# Editing a nanobody against a YdhG-like protein

The nanobody in this study covers a surface of β-strands and flanking loops on a YdhG-like domain-containing protein from Actinomycetes. Aromatic and positively charged side chains lie there beside exposed backbone.

Target sequence: MPAPKVASVEEFFARLDDVQRPHVEALRALSLEAAEGTEIVEALKFNVPAYAAQTMVWTLQVFKNHCSVRFPVAFFVDRRDEAIAAGYDAIEGALKIRWDQEVPEAIVRRLLAERVDDYEAGHTAWSTPGQRTRPKT

Starting nanobody: EVQLLESGGGLVQPGGSLRLSCAASGRTFSNNIMAWFRQAPGKERELVSEIWDDGITYYADSVKGRFTISRDNSKNTLYLQMNSLKPEDTAVYYCNAVVFTRDDLYEYWGQGTLVTVSS

The predicted pose of the binder on its target:
Amino acid sequence: MPAPKVASVEEFFARLDDVQRPHVEALRALSLEAAEGTEIVEALKFNVPAYAAQTMVWTLQVFKNHCSVRFPVAFFVDRRDEAIAAGYDAIEGALKIRWDQEVPEAIVRRLLAERVDDYEAGHTAWSTPGQRTRPKT
Amino acid sequence: EVQLLESGGGLVQPGGSLRLSCAASGRTFSNNIMAWFRQAPGKERELVSEIWDDGITYYADSVKGRFTISRDNSKNTLYLQMNSLKPEDTAVYYCNAVVFTRDDLYEYWGQGTLVTVSS
Repeated sequence: MPAPKVASVEEFFARLDDVQRPHVEALRALSLEAAEGTEIVEALKFNVPAYAAQTMVWTLQVFKNHCSVRFPVAFFVDRRDEAIAAGYDAIEGALKIRWDQEVPEAIVRRLLAERVDDYEAGHTAWSTPGQRTRPKT
Repeated sequence: EVQLLESGGGLVQPGGSLRLSCAASGRTFSNNIMAWFRQAPGKERELVSEIWDDGITYYADSVKGRFTISRDNSKNTLYLQMNSLKPEDTAVYYCNAVVFTRDDLYEYWGQGTLVTVSS
């Protein structure tokens, strides 16, 4: 089913259920930690919490069976190994965390810090080839 | 599914202008980023410009001030106005859409339209 349209970041978090909330609130806390002292601010973009300055730096997404931290493919595709070795699914642009998994806080904290450095180094465009796959069904 | 079709390419002299269009068809989509990429002979495909569904834009340094991206959401159409064209702008230009859905993020590509800038 399509995600309900929300009007604000506050509404997004208010709609989380009891399983989703502890996971996504942990990701939010890590995101705000990483953004502290930078030009990055939390905003609603594409119906999800986004952490953005001039452009989007990362987003948090919520799906039926997992949540995700989403990055530009150019940043994340080669930074997936640690998460995969720790038992998390990682596609070219997103780290996926199932609701029955703990949030891998150390990994996420490191990825967000590295993405801030990447953004500040001038890698500000979001669009890159190979960001997703088309559904099979 | 989403299909993207570019038009407006052609041969133009240096200093000239072209306007590219990309018509999106298929299901209505929201929560998206649309973009123009280009690929010159022997080079990798590169991002030219992107525009978000809320109007935020990005331009590669090589085109800033010369190219303008825009979109008409009522027609699901993306545009690229290219002014002050240079031989270095010669490339196949591709329309791209990244769509955020309930299940994941999906990327769609057009087939490309050739722009040749030559005296």

All structures and all verdicts on binding here come from computation, not experiment. Each step edits the parent, the best design so far, and is compared with it. Edited residues always belong to the binder, and numbering is sequential along each chain rather than following an antibody scheme.

## Step 1: Arg102Asp and Glu107Tyr

In the binder's CDR3 loop, Arg102 rests on target Pro2. Glu107 forms a salt bridge with target Arg132 and hydrogen-bonds to the target backbone at Gly130 and Gln131. What follows from reversing one charge and removing the other?

Prediction: The pair is expected to help and enters the parent. Asp102 still touches target Pro2, while Tyr107 trades the polar bonds for packing on target Val73. Binder Trp52, Phe100 and Leu105 all reach target Trp126. Nonpolar contact may outweigh the lost bonds, but neither edit can be credited alone.

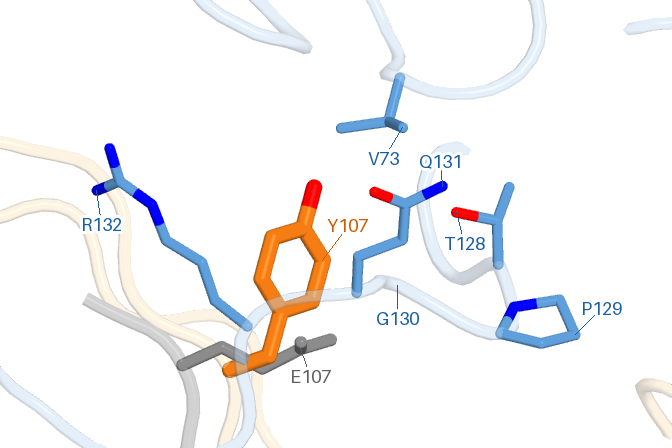
Glu107Tyr, with the old side chain gray, the new one orange and target residues, including Val73 and Arg132, blue. Throughout, dashed lines are the polar contacts of just the one model drawn; a bond that most other predictions lack is treated as absent in the text.

## Step 2: Asp54Tyr

Asp54, in CDR2, makes a salt bridge with target Lys45. How does an aromatic ring compare?

Prediction: Expected binding is about the same, and the parent keeps Asp54. Tyr54 lies against target Lys45 and Phe46, so packing may roughly repay the lost charge pair.

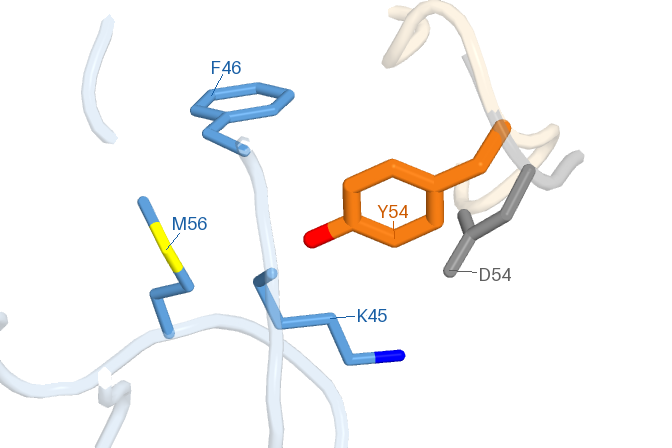
Asp54Tyr beside target Lys45, Phe46 and Met56.

## Step 3: Ile33Leu and Leu105Ala

Ile33, in CDR1, touches target Trp126, and Leu105, in CDR3, touches target Arg70 and Trp126. What if the first is reshaped and the second shortened?

Prediction: The variant comes out roughly level, so the parent stays. Leu33 meets target Phe46 and Trp126, while Ala105 only grazes target Phe63 and Arg70. Binder Phe100 leaves target Met56 and Trp126 for Gln61. Gains and losses may cancel.

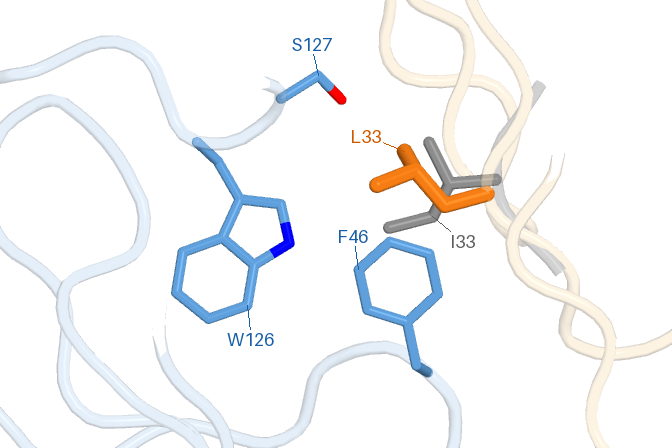
Ile33Leu near target Phe46 and Trp126, with the old binder laid onto the new pose.

## Step 4: Trp52Phe

Trp52, in CDR2, spreads across target Lys45, Phe46, Thr55, Met56 and Trp126. What does a smaller ring do here?

Prediction: The edit is predicted to improve binding and is kept. Phe52 touches just target Phe46 and Met56, and binder Glu50 gains contact with target Trp126. The smaller ring may fit this hydrophobic patch more comfortably and let its neighbours settle.

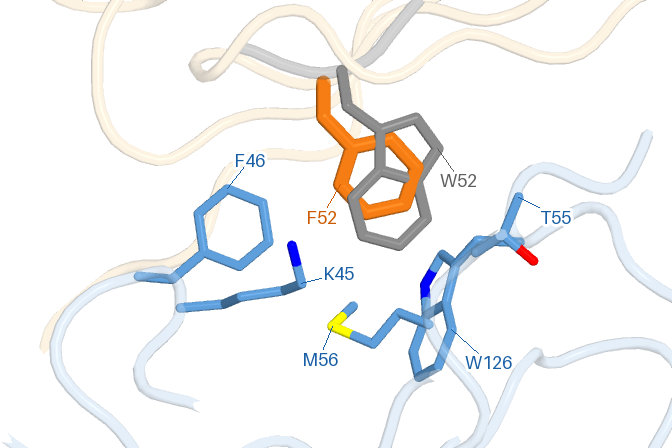
Trp52Phe among target Lys45, Phe46, Met56 and Trp126.

## Step 5: Asp102Asn and Tyr106Glu

Asp102 touches target Pro2 and hydrogen-bonds to the backbone of target Ala3. Tyr106 leans on target Arg134. Does it matter where CDR3 carries its negative charge?

Prediction: The predicted effect is positive, and both edits are carried forward. Asn102 sits against target Pro2 and Ala3, while Glu106 has no steady partner. Binder Leu47 and Glu50 gain packing on target Ser127, though some framework contacts go. The contacts offer no clear explanation.

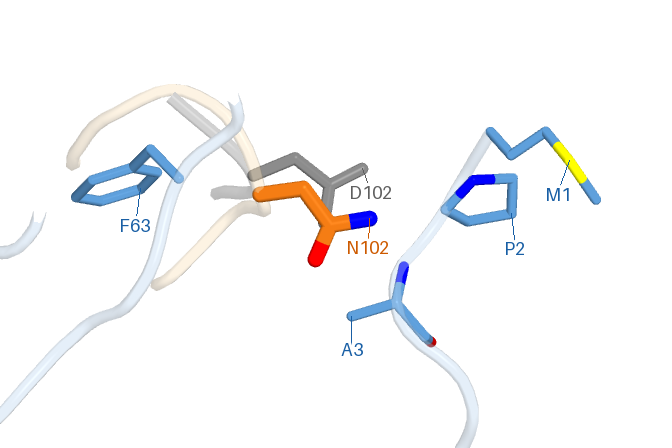
Asp102Asn beside target Met1, Pro2 and Ala3.

## Step 6: Ile33Leu and Leu105Phe

Ile33 now contacts target Phe46 and Trp126, and Leu105 lies along target Arg70. How do leucine and phenylalanine fare in their places?

Prediction: The pair comes out far behind in the prediction and is dropped. Both new side chains keep the old partners, but binder Asp104 loses a salt bridge with target Arg132, and binder Glu50 and Ile56 lose packing. The altered shapes may disturb the surrounding fit.

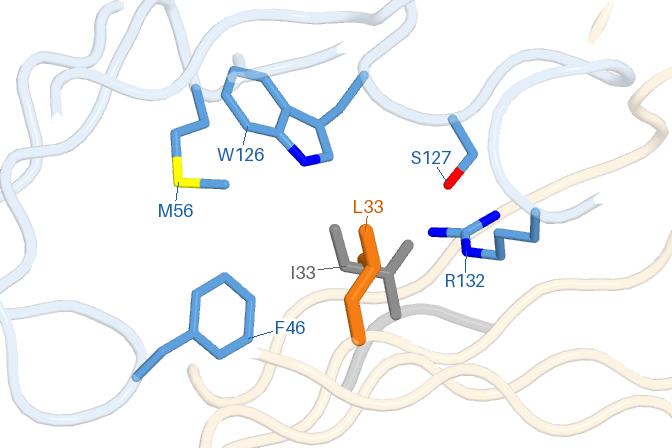
Ile33Leu with target Phe46, Trp126 and Arg132.

## Step 7: Ile33Leu

With Ile33 still against target Phe46 and Trp126, what does leucine do alone?

Prediction: It is expected to hurt, and Ile33 stays. Leu33 touches the same rings, but binder Glu50, Ile56 and Phe100 lose contact with target Ala125, Thr55 and Met56, respectively. Isoleucine's branching near the backbone may suit this parent better. The larger loss in step 6 suggests that Phe105 adds a cost there.

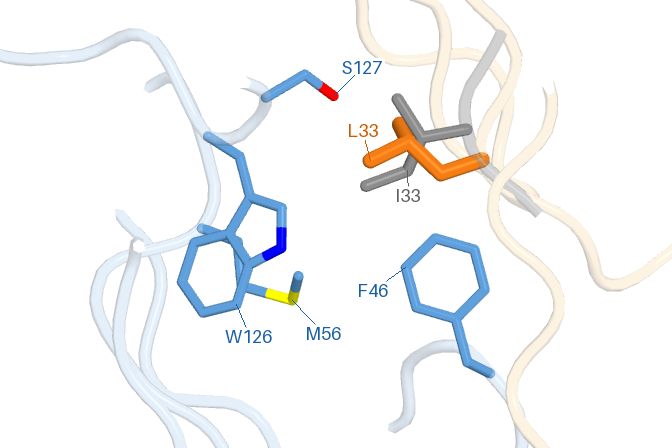
Ile33Leu with target Phe46, Met56 and Trp126.

## Step 8: Asn32Ala, Ile33Leu and Leu105Phe

Asn32, in CDR1, only brushes target Phe46. What if it becomes alanine while Ile33, on target Phe46 and Trp126, and Leu105, on target Arg70, change as in step 6?

Prediction: The trio is predicted to impair binding and is set aside. All three positions keep their partners, while binder Glu50 loses packing on target Ala125 and Ser127. A looser fit along that loop may contribute.

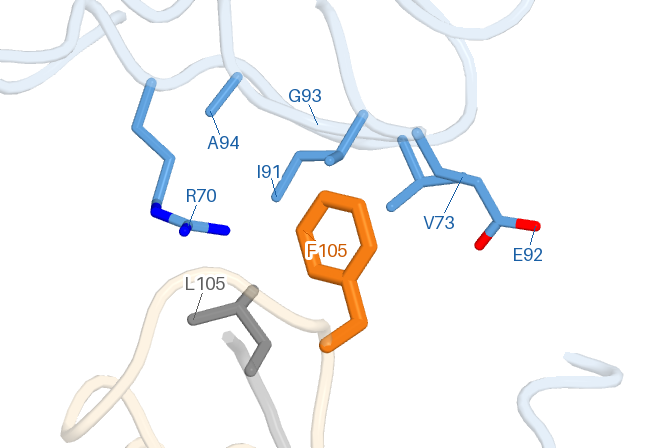
Leu105Phe near target Arg70, Ile91 and Ala94, with the old binder laid onto the new pose.

## Step 9: Asn32Ala and Leu105Phe

Asn32 skims target Phe46, and Leu105 rests on target Arg70. How do these two edits behave with Ile33 left in place?

Prediction: The predicted effect is strongly negative, and the parent stands. Phe105 touches target Arg70 and Trp126, while binder Leu47 and Glu50 lose packing on target Ser127, perhaps because the ring shifts the fit. Ile33Leu, unfavorable alone, softens this loss in step 8, so the effects do not simply add.

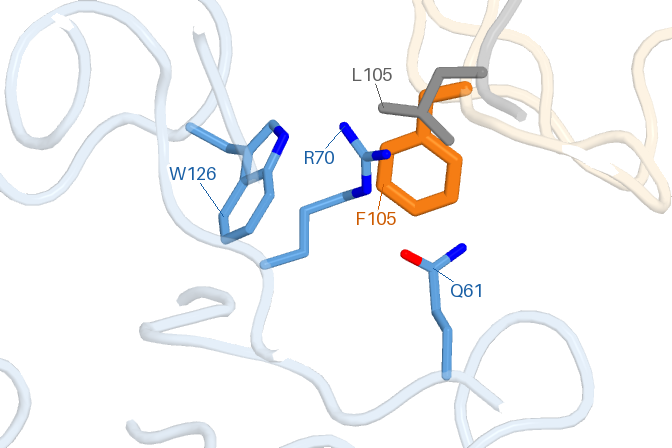
Leu105Phe with target Gln61, Arg70 and Trp126.

## Step 10: Asn32Ala, Thr101Asp and Leu105Phe

Thr101, in CDR3, makes only glancing contact with target Gln61 and Phe63. What happens when aspartate here joins the same edits to Asn32, near target Phe46, and Leu105, on target Arg70?

Prediction: This combination comes out ahead in the prediction and becomes the parent. Asp101 scarcely reaches target Met1, yet Phe105 now nestles against target Arg70, Ile91 and Ala94. Binder Val99 and Phe100 gain backbone hydrogen bonds to target Arg70 and Gln61, respectively. Only Thr101Asp separates this design from step 9, so it makes the difference in this background, probably by changing how CDR3 lies against the target's strands.

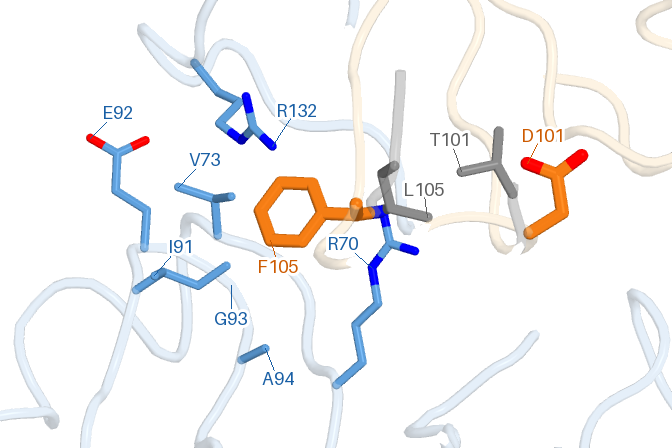
Leu105Phe and Thr101Asp with target Arg70, Ile91 and Ala94.

## Step 11: Phe100Gly and Phe105Asp

Phe100 sits among target Phe46, Met56, Arg70 and Trp126, and Phe105 covers target Arg70, Ile91 and Ala94. What comes of exchanging these rings for flexibility and a negative charge?

Prediction: The exchange is expected to hurt severely and is discarded. The binder can no longer be placed on the target with confidence, so new contacts cannot be assigned. Lost hydrophobic packing and a floppier loop are plausible causes, though each edit's share is unknown.

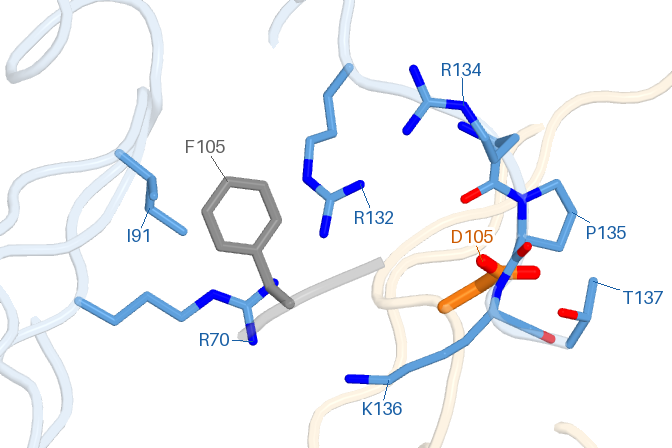
Phe105Asp near target Arg70, Ile91 and Arg132, with the variant laid onto the parent's pose.

## Step 12: Ile33Trp

Ile33 meets the rings of target Phe46 and Trp126. How would another aromatic group sit there?

Prediction: Tryptophan is predicted to impair binding greatly and is not kept. It retains both partners and hydrogen-bonds to target Ser127, but binder Asn31 leaves target Phe46, and binder Val99 loses its bond to target Arg70. The extra bulk probably displaces neighbouring residues.

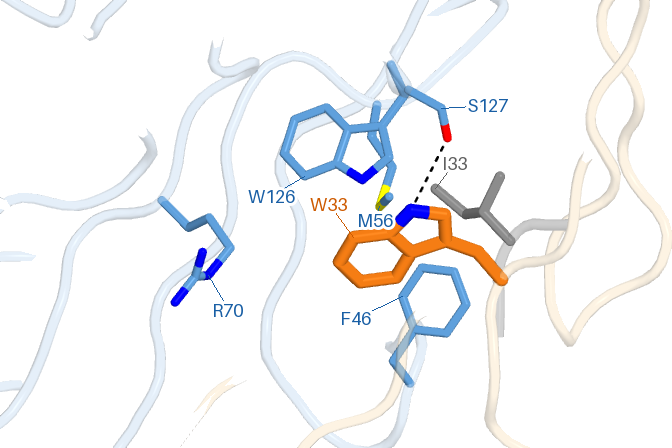
Ile33Trp among target Phe46, Trp126 and Ser127.

## Step 13: Asp101Asn and Tyr108Phe

Asp101 hardly touches target Met1, and Tyr108, also in CDR3, has no lasting target contact. Does removing a charge and a hydroxyl matter?

Prediction: The variant falls far behind in the prediction, leaving the parent unchanged. Neither new residue holds the target, and the backbone bonds of binder Val99 and Phe100 disappear. This fits a loop-shaping role for Asp101 that threonine and asparagine may not fill, although Tyr108Phe could also be responsible.

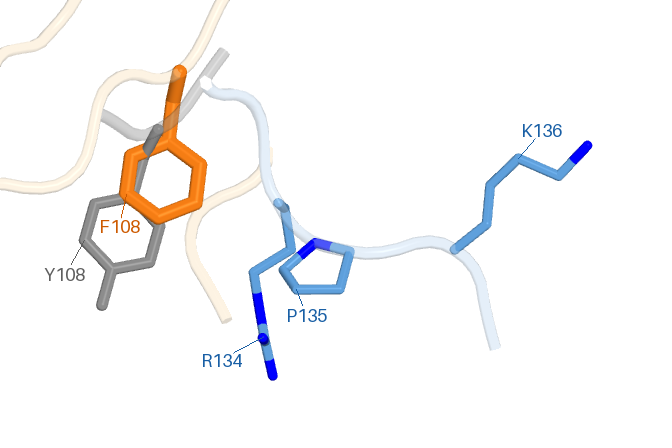
Tyr108Phe with target Arg134, Pro135 and Lys136.

## Step 14: Phe100Trp and Glu106Met

Phe100 contacts target Phe46, Met56, Arg70 and Trp126, whereas Glu106 just grazes target Arg134. What do a larger ring and an uncharged chain bring?

Prediction: The predicted effect is sharply negative, and neither edit is kept. Trp100 retains only target Phe46, Met106 finds no steady partner, and binder Phe105 loses target Ile91. Tryptophan may be too large for the space phenylalanine occupies.

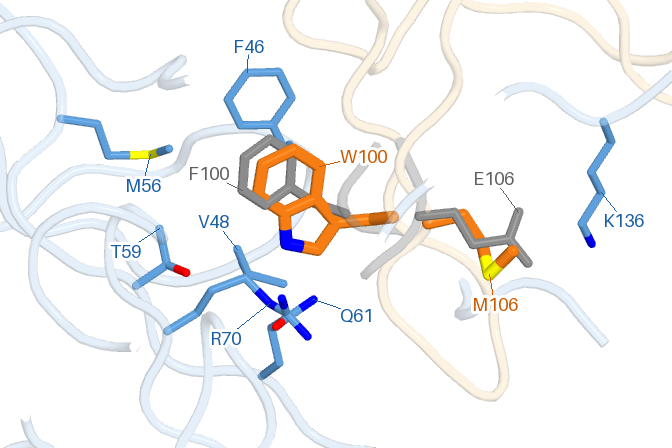
Phe100Trp and Glu106Met with target Phe46, Met56, Gln61 and Arg70.

## Step 15: Asp53Thr and Phe100Trp

Asp53, in CDR2, touches target Phe46, part of the cluster around binder Phe100. How does the larger ring fare with threonine as its companion?

Prediction: This pair is expected to hurt greatly, so the parent remains. Thr53 keeps target Phe46, but Trp100 rests only on target Gln61, and binder Val99 loses its backbone bond. Both Trp100 variants suggest a poor fit, though neither isolates the edit.

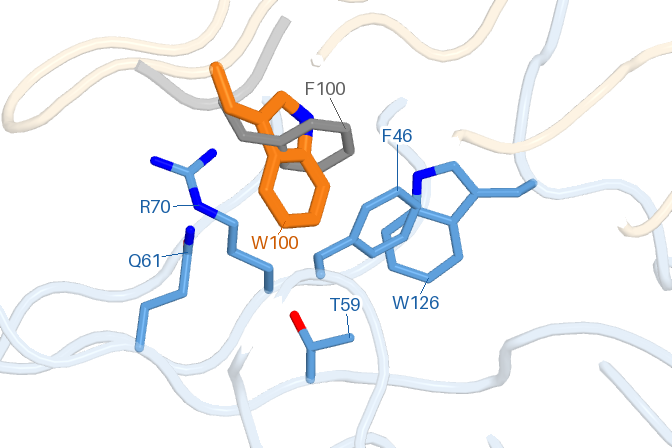
Phe100Trp near target Phe46, Gln61 and Trp126, with the old binder laid onto the new pose.

## The edits carried forward

The best design is that of step 10, far ahead of the start in the prediction and with a confidently modelled interface. It carries Asn32Ala, Trp52Phe, Thr101Asp, Arg102Asn, Leu105Phe, Tyr106Glu and Glu107Tyr.

Final nanobody: EVQLLESGGGLVQPGGSLRLSCAASGRTFSNAIMAWFRQAPGKERELVSEIFDDGITYYADSVKGRFTISRDNSKNTLYLQMNSLKPEDTAVYYCNAVVFDNDDFEYYWGQGTLVTVSS

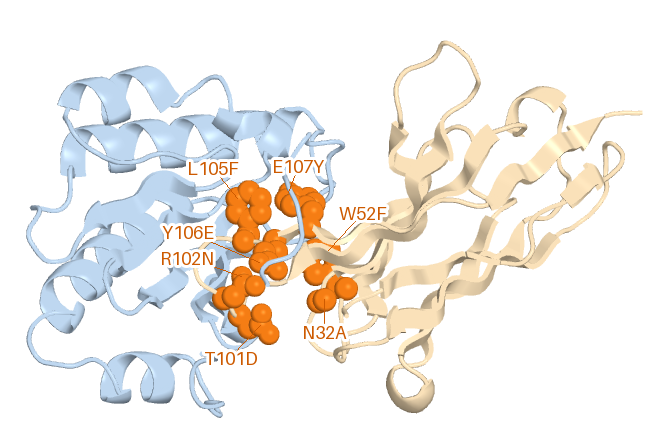
The final complex, with the target pale blue, the binder pale orange and side chains that differ from the start as orange spheres.

## What this target wants from a binder

Around target Phe46, Met56 and Trp126, the predictions favor hydrophobic side chains of moderate size: binder Ile33, Phe52 and Phe100. In CDR3 they favor Phe105, against target Arg70, Ile91 and Ala94, when Asp101 accompanies it and the loop's backbone bonds to target Gln61 and Arg70.

The favored design also places binder Tyr107 on target Val73 and Arg132. Binder Phe37, Leu47 and the hydrogen-bonding Glu50 line the target loop from Ala125 to Pro129, although no edit tests them. Binder position 54 accepts aspartate or tyrosine.

The predictions argue against tryptophan at binder positions 33, 52 and probably 100, against removing the rings at 100 and 105 together, and against assuming that a CDR3 residue is free to change because it makes little contact with the target.